Interviewer: The target is a DUF4279 domain-containing protein.

Target sequence: MSQVLHPYFCLSGKFDPNEITRLLEIQPSRVKRIGDPGPPDAIGPRLGAEWCWQPEDDDSDHVGDQLAYLAGALSLKRERVADLSKKFFGTFHVYNQVSGINRDWFLSADTLRRIADLHVDIECENIRVTQDEEVRNDVR

Starting nanobody, numbered sequentially: QVQLVESGGGLVQAGGSLRLSCAASGFSIRRRDMAWYRQAPGKEREWVAAIDPTGEIKKYADSVKGRFTISRDNAKNTVYLQMNSLKPEDTAVYYCYVERGGDYWGQGTQVTVSA

Predicted complex (target, then binder):
């Protein structure tokens, strides 16, 4: 299955995901709830919730552009996101597709300031792409 | 690659202590619940302890409460299990666990407690 990797915002901690949706007025793309069962072989309840939002977008594979998009979108709700990210763990998850061709990326000072004001951590996942996979339109 | 590597197991006398470590690589543990499980010979794998991302919420199986302490160091991407007042019943292979789009288990570290 081919799929474009989209960056997302994720809030982790002890909360009711429905309250996050209400406070931010954003429908999440994925939630996980406290008390949900663990995997079948492991019988431990979830201690923390997750509330993740992936904006509908087929935009850039550049890390800097992914971060700028997420920060810009959430800056419209800056105070609430900052309050939640300080109380819980707010994270931008972004993807850096690494191939045999080196790929520089940058992050503008404006984007850095917005991320800091949102109190969101950055989690960058490096995705190794072979030459064959890079030529194809379909990346994971 | 996503990996969990346990260490710190060994042979110890009853009443002794061991500290297990679980080093994660290929991903950050920062926003994730982490857990320890164990499996004694001939028994099903059982949950031992869990810790939330902040380290403020910790839970333990009844059999280890008061003797074991789970902790984490997010900067070192590592989870710990301090095991005190060890009993022969604690003899097992101890596994680190995380849910990250799927289940990830370490290879395990053997703890043997002799009478």
């Amino acid at each position: 299955m081919s799929q474009v990797l989209h960056p997302y915002f994720c809030l982790s901690g002890k909360f009711d995901p429905n309250e996050i949706t209400r406070l931010l007025e954003i429908q999440p793309s994925r939630v996980k709830r406290i008390g949900d069962p663990g995997p079948p072989d492991a019988i431990g309840p979830r201690l923390g919730a997750e509330w993740c939002w992936q904006p509908e977008d087929d935009d850039s594979d550049h890390v800097g552009d992914q971060l700028a998009y997420l920060a810009g979108a959430l800056s419209l709700k800056r105070e609430r996101v900052a309050d939640l990210s300080k109380k819980f763990f707010g994270t931008f998850h972004v993807y850096n597709q690494v191939s045999g061709i080196n790929r520089d990326w940058f992050l503008s000072a404006d984007t850095l300031r917005r991320i800091a004001d949102l109190h969101v951590d950055i989690e960058c996942e490096n995705i190794r792409v072979t030459q064959d996979e890079e030529v194809r339109n379909d990346v994971r | 690659q996503v990996q969990l590597v346990e260490s710190g197991g060994g042979l110890v006398q009853a009443g002794g202590s061991l500290r297990l470590s679980c080093a994660a690589s290929g991903f950050s543990i920062r926003r994730r619940d982490m857990a320890w499980y164990r499996q004694a010979p001939g028994k099903e794998r059982e949950w031992v302890a869990a810790i939330d991302p902040t380290g403020e919420i910790k839970k333990y199986a009844d059999s280890v409460k008061g003797r074991f302490t789970i902790s984490r160091d997010n900067a070192k991407n590592t989870v710990y299990l301090q095991m005190n007042s060890l009993k022969p019943e604690d003899t097992a292979v101890y596994y680190c666990y995380v849910e990250r789009g799927g289940d990830y288990w370490g290879q395990g570290t053997q703890v043997t407690v002799s009478a």

Every structure and outcome here comes from computation, with nothing measured.

What happens when binder aspartate 33 changes to valine?

Designer: Asp33, in CDR1, hydrogen-bonds to the backbone of target Leu47 and Gly48. The substitution is expected to hurt. No reliable pose emerges, but valine's side chain cannot form those bonds, and this spot may prefer something polar.

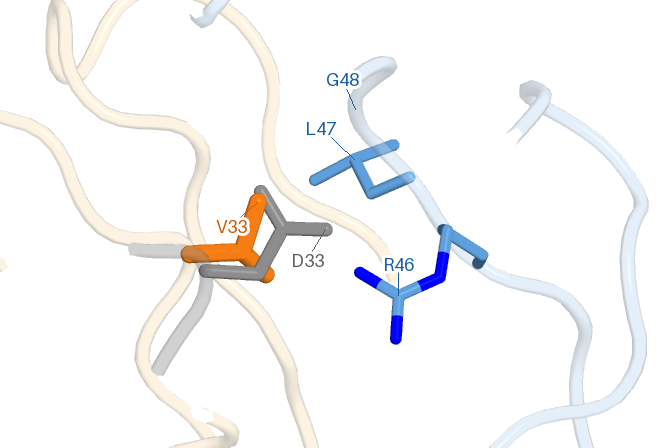
Aspartate 33 to valine near target Arg46, Leu47 and Gly48, with the old side chain gray, the new one orange and target residues blue. Each close-up shows one of several predicted models, with close polar atoms joined by dashes; a bond that most other predictions lack is treated as absent in the text.

Interviewer: And aspartate 52 to tryptophan?

Designer: Asp52, in CDR2, rests against target Leu47. This is also expected to hurt. The binder's placement becomes uncertain, perhaps because there is too little room for so large a ring.

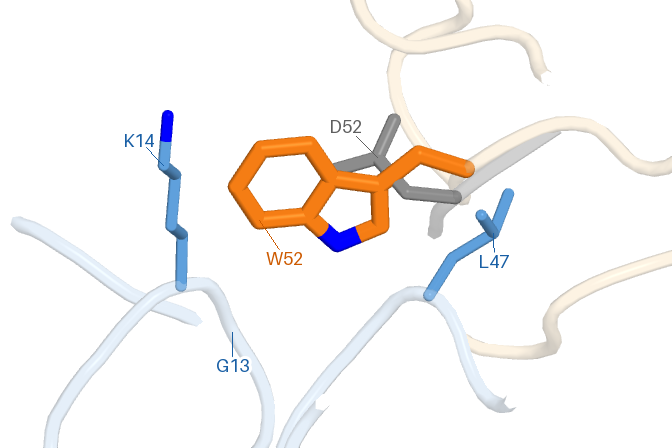
Aspartate 52 to tryptophan beside target Gly13, Lys14 and Leu47.

Interviewer: What about glutamate 99 to lysine?

Designer: Glu99, in CDR3, forms salt bridges with target Lys32 and Arg46. Lysine is expected to hurt badly. There is no dependable structure, but the likely cause is a positive charge facing two others where a negative one used to pair with them.

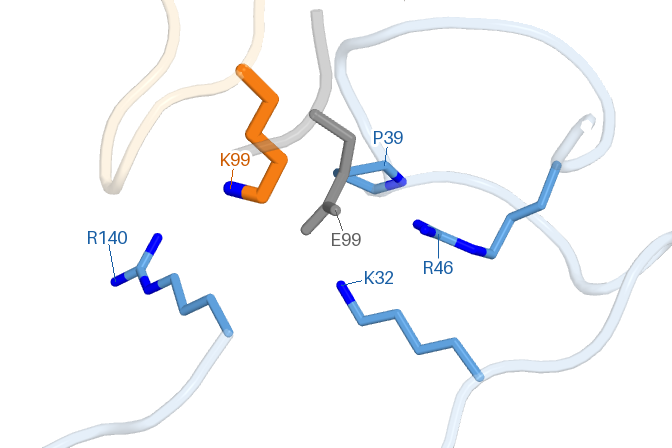
Glutamate 99 to lysine near target Lys32, Pro39 and Arg46.

Interviewer: Next come arginine 30 to isoleucine, proline 53 to phenylalanine and lysine 59 to phenylalanine, together.

Designer: Arg30, in CDR1, pairs with target Asp121 and lies against Phe89. In CDR2, Pro53 touches that same Phe89, and Lys59 touches target Leu47. The combination is expected to hurt, and it leaves the pose unresolved. The lost charge or the added bulk could be responsible.

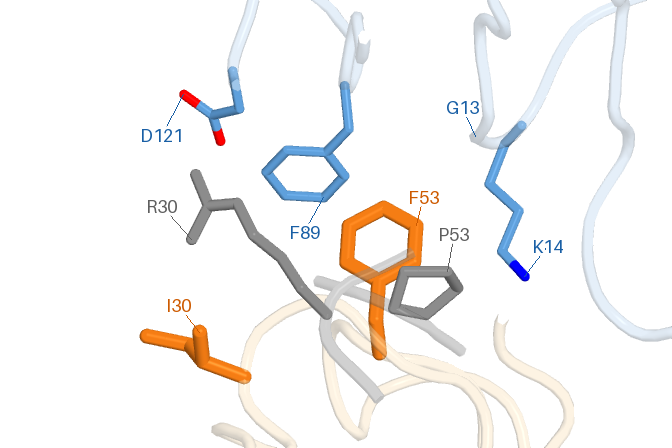
Proline 53 to phenylalanine and arginine 30 to isoleucine, with target Lys14, Phe89 and Asp121.

Interviewer: How does isoleucine 57 to proline fare?

Designer: Ile57, in CDR2, sits against target Lys14 and Leu47. Proline is expected to hurt. The complex cannot be modelled with confidence; proline's rigid ring and missing backbone hydrogen may distort this stretch.

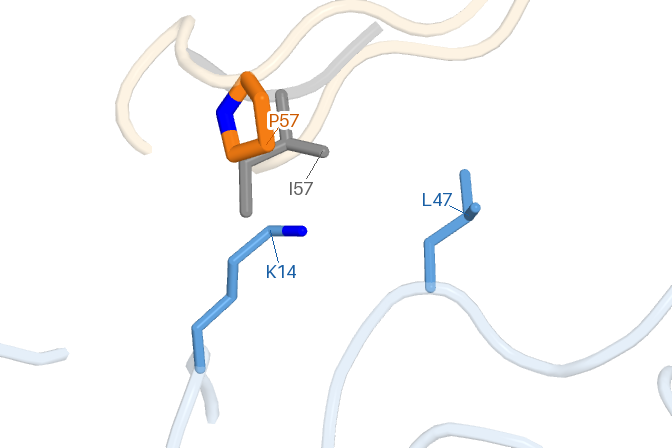
Isoleucine 57 to proline beside target Lys14 and Leu47.

Interviewer: What of arginine 30 to serine, arginine 32 to histidine and aspartate 33 to serine?

Designer: All are in CDR1. Arg30 contacts target Phe89 and Asp121, Arg32 grazes target Glu123, and Asp33 bonds to the backbone of target Leu47 and Gly48. Together the substitutions are expected to hurt. With no trustworthy pose, I can only suspect that too many polar contacts go at once.

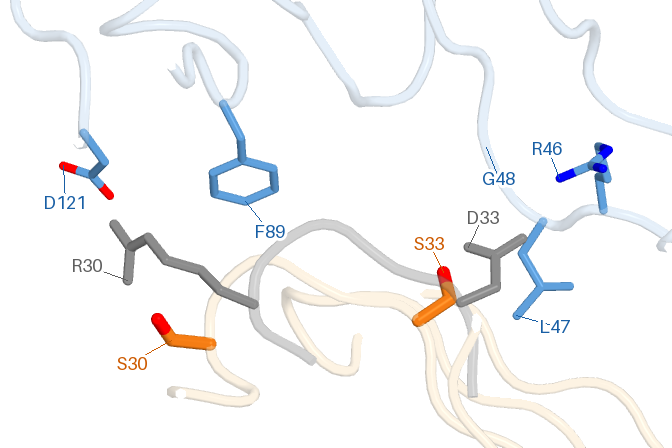
Aspartate 33 to serine and arginine 30 to serine, with target Leu47, Gly48, Phe89 and Asp121.

Interviewer: And aspartate 33 to asparagine?

Designer: Asp33 has those backbone bonds to target Leu47 and Gly48, and asparagine is expected to hurt despite its similar shape. The pose is uncertain. A charged carboxylate accepts hydrogen bonds more strongly than an amide, which may matter to the interface as it stands.

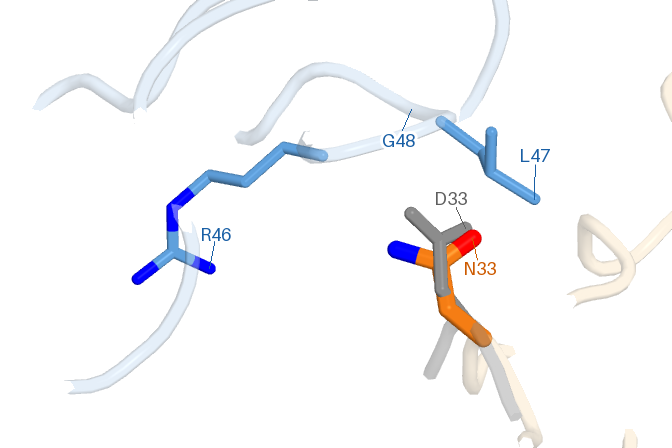
Aspartate 33 to asparagine near target Arg46, Leu47 and Gly48.

Interviewer: What does arginine 32 to asparagine do?

Designer: Binder Arg32 only brushes target Glu123, yet replacing it is expected to hurt. No clear pose results, and so faint a contact does not explain the outcome. The starting sequence remains the working design.

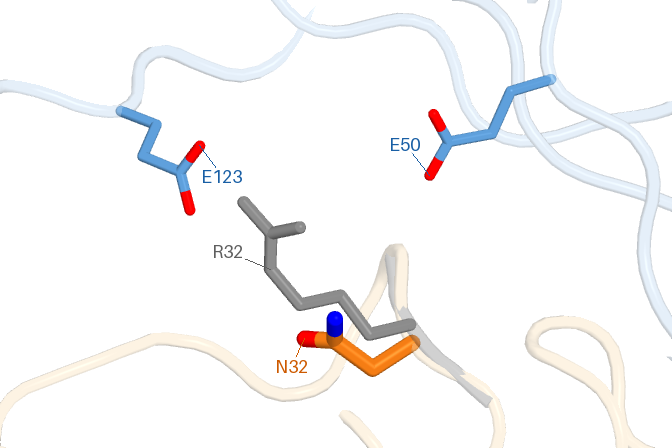
Arginine 32 to asparagine near target Glu50 and Glu123.

Interviewer: How about aspartate 103 to serine?

Designer: Asp103, in CDR3, makes only glancing contact with target Pro39. Serine is expected to help, and it joins the working design. Ser103 and framework Trp105 both gain hydrogen bonds to target Asp41, and binder Tyr97 settles against target Ala42, although Ile57 eases off target Lys14. Probably a neutral hydroxyl suits the acidic Asp41 better than another negative charge does.

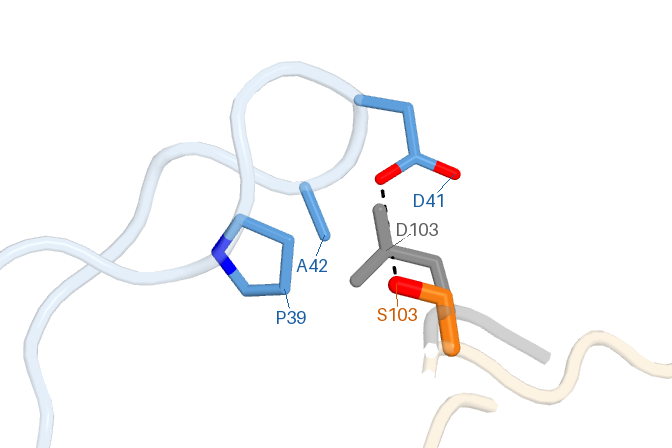
Aspartate 103 to serine beside target Pro39, Asp41 and Ala42.

Interviewer: From there, what about arginine 32 to aspartate?

Designer: In the working design, Arg32 now forms a salt bridge with target Glu123. Reversing its charge is expected to hurt. Asp32 lands near target Glu50, where repulsion is likely. Binder Glu99 also loses its bridge to target Arg46, and framework Trp47 comes away from target Gly44 and Pro45.

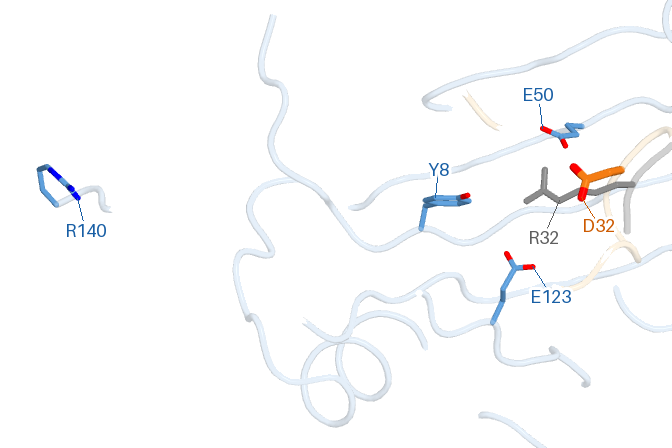
Arginine 32 to aspartate near target Tyr8, Glu50 and Glu123.

Interviewer: And isoleucine 57 to glutamate?

Designer: Ile57 now just skims target Lys14 and Leu47. Glutamate is expected to make little difference, so it is not kept. It forms a salt bridge with Lys14, and binder Arg31 gains a hydrogen bond to target Thr91, but binder Thr54 leaves target Phe89. The gains and losses may cancel.

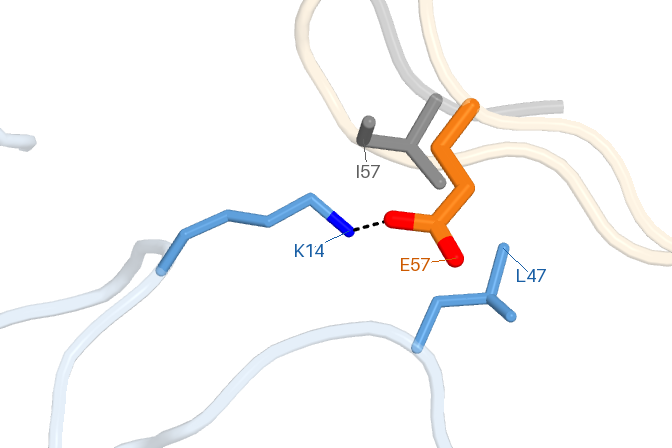
Isoleucine 57 to glutamate beside target Lys14 and Leu47.

Interviewer: This round combines arginine 30 to methionine, arginine 32 to glutamine and serine 103 to arginine.

Designer: Arg30 and Arg32 pair with target Asp121 and Glu123 respectively, while Ser103 bonds to target Asp41. The set is expected to hurt a great deal, and it gives no credible pose. Removing both salt bridges is a plausible cause, though the effect of Arg103 cannot be separated out.

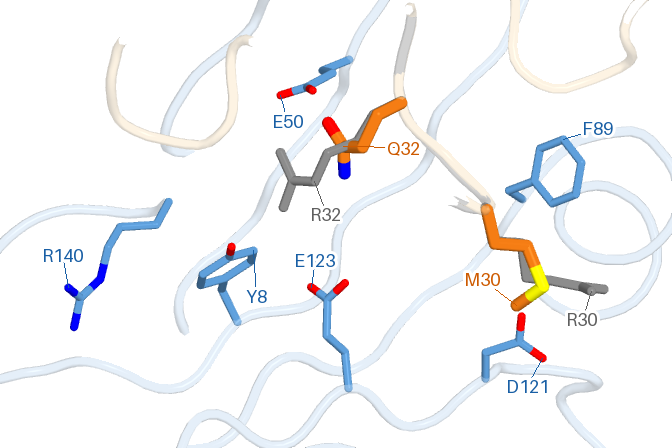
Arginine 30 to methionine and arginine 32 to glutamine, laid onto the earlier pose near target Phe89, Asp121 and Glu123.

Interviewer: What about arginine 30 to serine, arginine 32 to histidine and serine 103 to aspartate?

Designer: The same contacts with target Asp121, Glu123 and Asp41 are at stake. This too is expected to hurt severely. The pose is unreliable, but the binder sheds positive charge near one acidic patch and regains negative charge near another, and both may contribute.

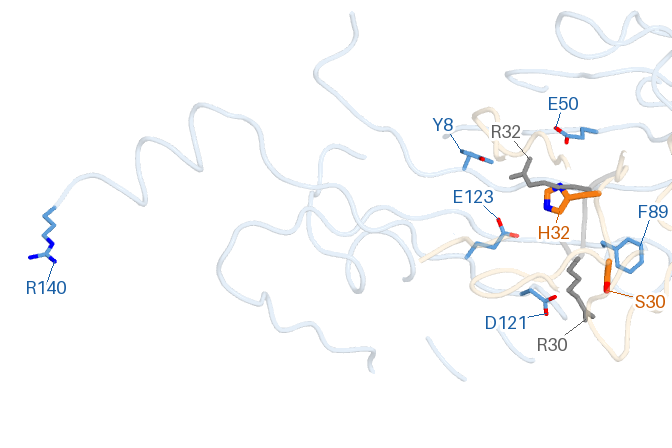
Arginine 32 to histidine and arginine 30 to serine near target Glu50, Asp121 and Glu123.

Interviewer: And isoleucine 57 to threonine?

Designer: Ile57 still scarcely reaches target Lys14 and Leu47. Threonine is expected to help and is carried forward. It hydrogen-bonds to Lys14, while framework Tyr37 moves its backbone bond from target Ala42 to Gly44 and loses touch with target Ile43. Threonine keeps isoleucine's branching near the backbone while adding a polar group, which may be why it does better than proline or glutamate.

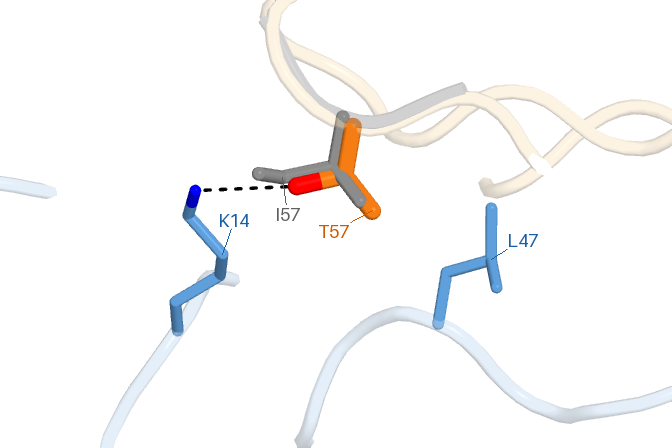
Isoleucine 57 to threonine beside target Lys14 and Leu47.

Interviewer: What follows from tyrosine 97 to histidine, arginine 100 to leucine and glycine 102 to phenylalanine?

Designer: All lie in CDR3. Tyr97 touches target Ala42, Arg100 forms a salt bridge with target Glu125, and Gly102 has no stable partner. The trio is expected to help and enters the working design.

His97 keeps the Ala42 contact, and Leu100 lies against Glu125. Phe102 nestles among target Leu5, Tyr95 and Ile127, and its backbone hydrogen-bonds to Glu125. The pose shifts too: binder Asp52 pairs with target Lys14, Thr57 meets target Leu47, and Tyr37 regains its bond to target Ala42. Meanwhile binder Arg30 leaves target Phe89, and Arg31 leaves target Tyr8 and Cys10. Covering a hydrophobic patch with the new ring could explain the gain, but no substitution here is tested alone.

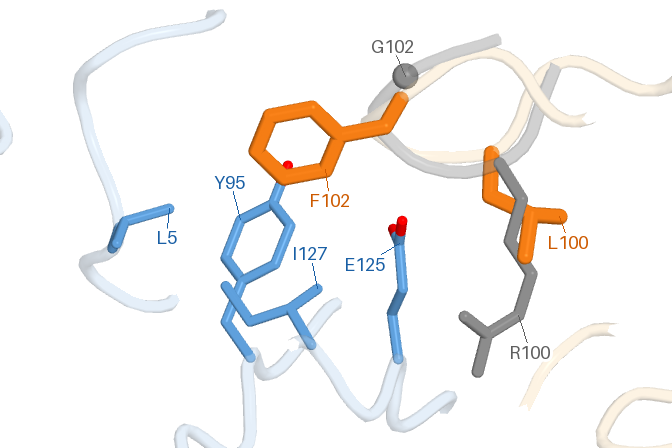
Glycine 102 to phenylalanine and arginine 100 to leucine near target Leu5, Tyr95, Glu125 and Ile127, with the old binder laid onto the new pose.

Interviewer: What about aspartate 33 to serine by itself?

Designer: Asp33 now touches target Leu47 and bonds to its backbone. Serine is expected to neither help nor hurt, so aspartate stays. Ser33 hardly reaches Leu47. Valine and asparagine were costly in the starting design, so either a small hydroxyl is easier to accommodate or the shifted interface depends less on this position.

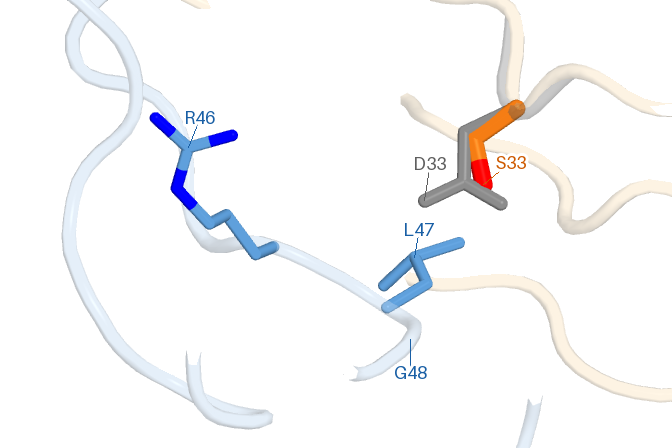
Aspartate 33 to serine near target Arg46, Leu47 and Gly48.

Interviewer: And arginine 32 to histidine alone?

Designer: Arg32 has its salt bridge with target Glu123. No real change is expected, and arginine is retained. His32 hydrogen-bonds to the same glutamate, which probably compensates in this pose.

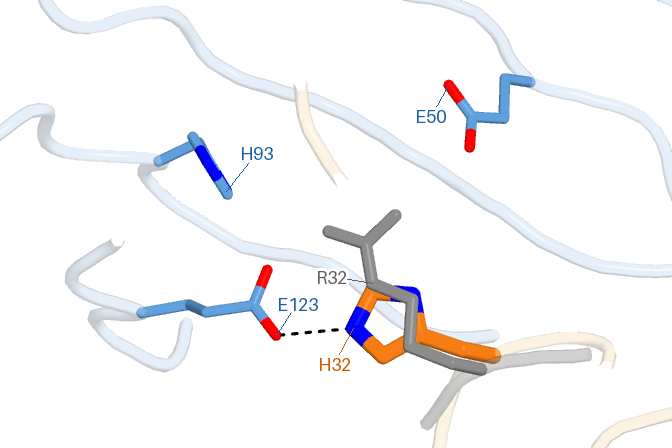
Arginine 32 to histidine near target Glu50, His93 and Glu123.

Interviewer: Suppose arginine 32 to histidine and aspartate 33 to serine come with lysine 58 to isoleucine.

Designer: Arg32 and Asp33 engage target Glu123 and Leu47, while Lys58, in CDR2, has no lasting contact. The effect is expected to be about neutral, leaving the working design unchanged. His32 touches and hydrogen-bonds to Glu123, Ser33 grazes Leu47, and Ile58 finds no steady partner either. The CDR1 substitutions seem to behave together as they do separately.

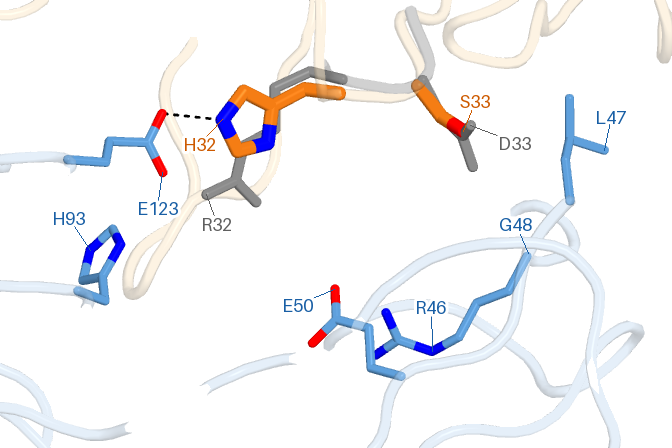
Arginine 32 to histidine and aspartate 33 to serine, with target Leu47, Gly48, Glu50 and Glu123.

Interviewer: Which design comes out best overall?

Designer: The one carrying aspartate 103 to serine, isoleucine 57 to threonine, tyrosine 97 to histidine, arginine 100 to leucine and glycine 102 to phenylalanine. Together these are expected to help greatly relative to the start, and the interface is predicted with confidence.

Final sequence: QVQLVESGGGLVQAGGSLRLSCAASGFSIRRRDMAWYRQAPGKEREWVAAIDPTGETKKYADSVKGRFTISRDNAKNTVYLQMNSLKPEDTAVYYCHVELGFSYWGQGTQVTVSA

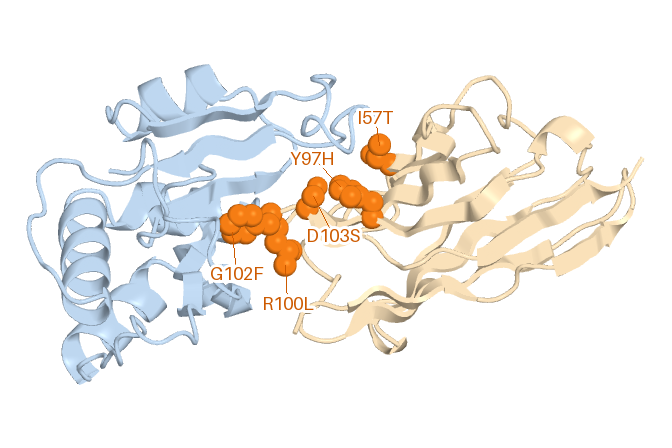
The whole final complex, with the target pale blue, the binder pale orange and side chains that differ from the start as orange spheres.

Interviewer: So what does this target want from a binder?

Designer: The predictions favor matching charge patch by patch. Binder position 99 should be acidic, facing target Lys32 and Arg46. CDR1 should bring positive charge to target Asp121 and Glu123, as Arg31 and Arg32 do in the final pose, where histidine also serves at 32. Small hydroxyl side chains are favored at 103, beside target Asp41, and at 57, which shares target Lys14 with Asp52.

They also favor keeping the packing: CDR2 against target Leu47 and Phe89, and framework Tyr37, Trp47 and Trp105 along the target loop from Asp41 to Pro45. An aromatic ring at 102 reaches target Leu5, Tyr95 and Ile127, though it is supported only together with His97 and Leu100.

They argue against charge reversal at binder positions 99 and 32, asparagine at 32, aspartate at 103, tryptophan at 52 and proline at 57. Position 33 does best with aspartate, or equally serine in the final design, while valine and asparagine fare poorly in the starting one. Every combination that removes Arg30 is expected to hurt, although its own share is never isolated.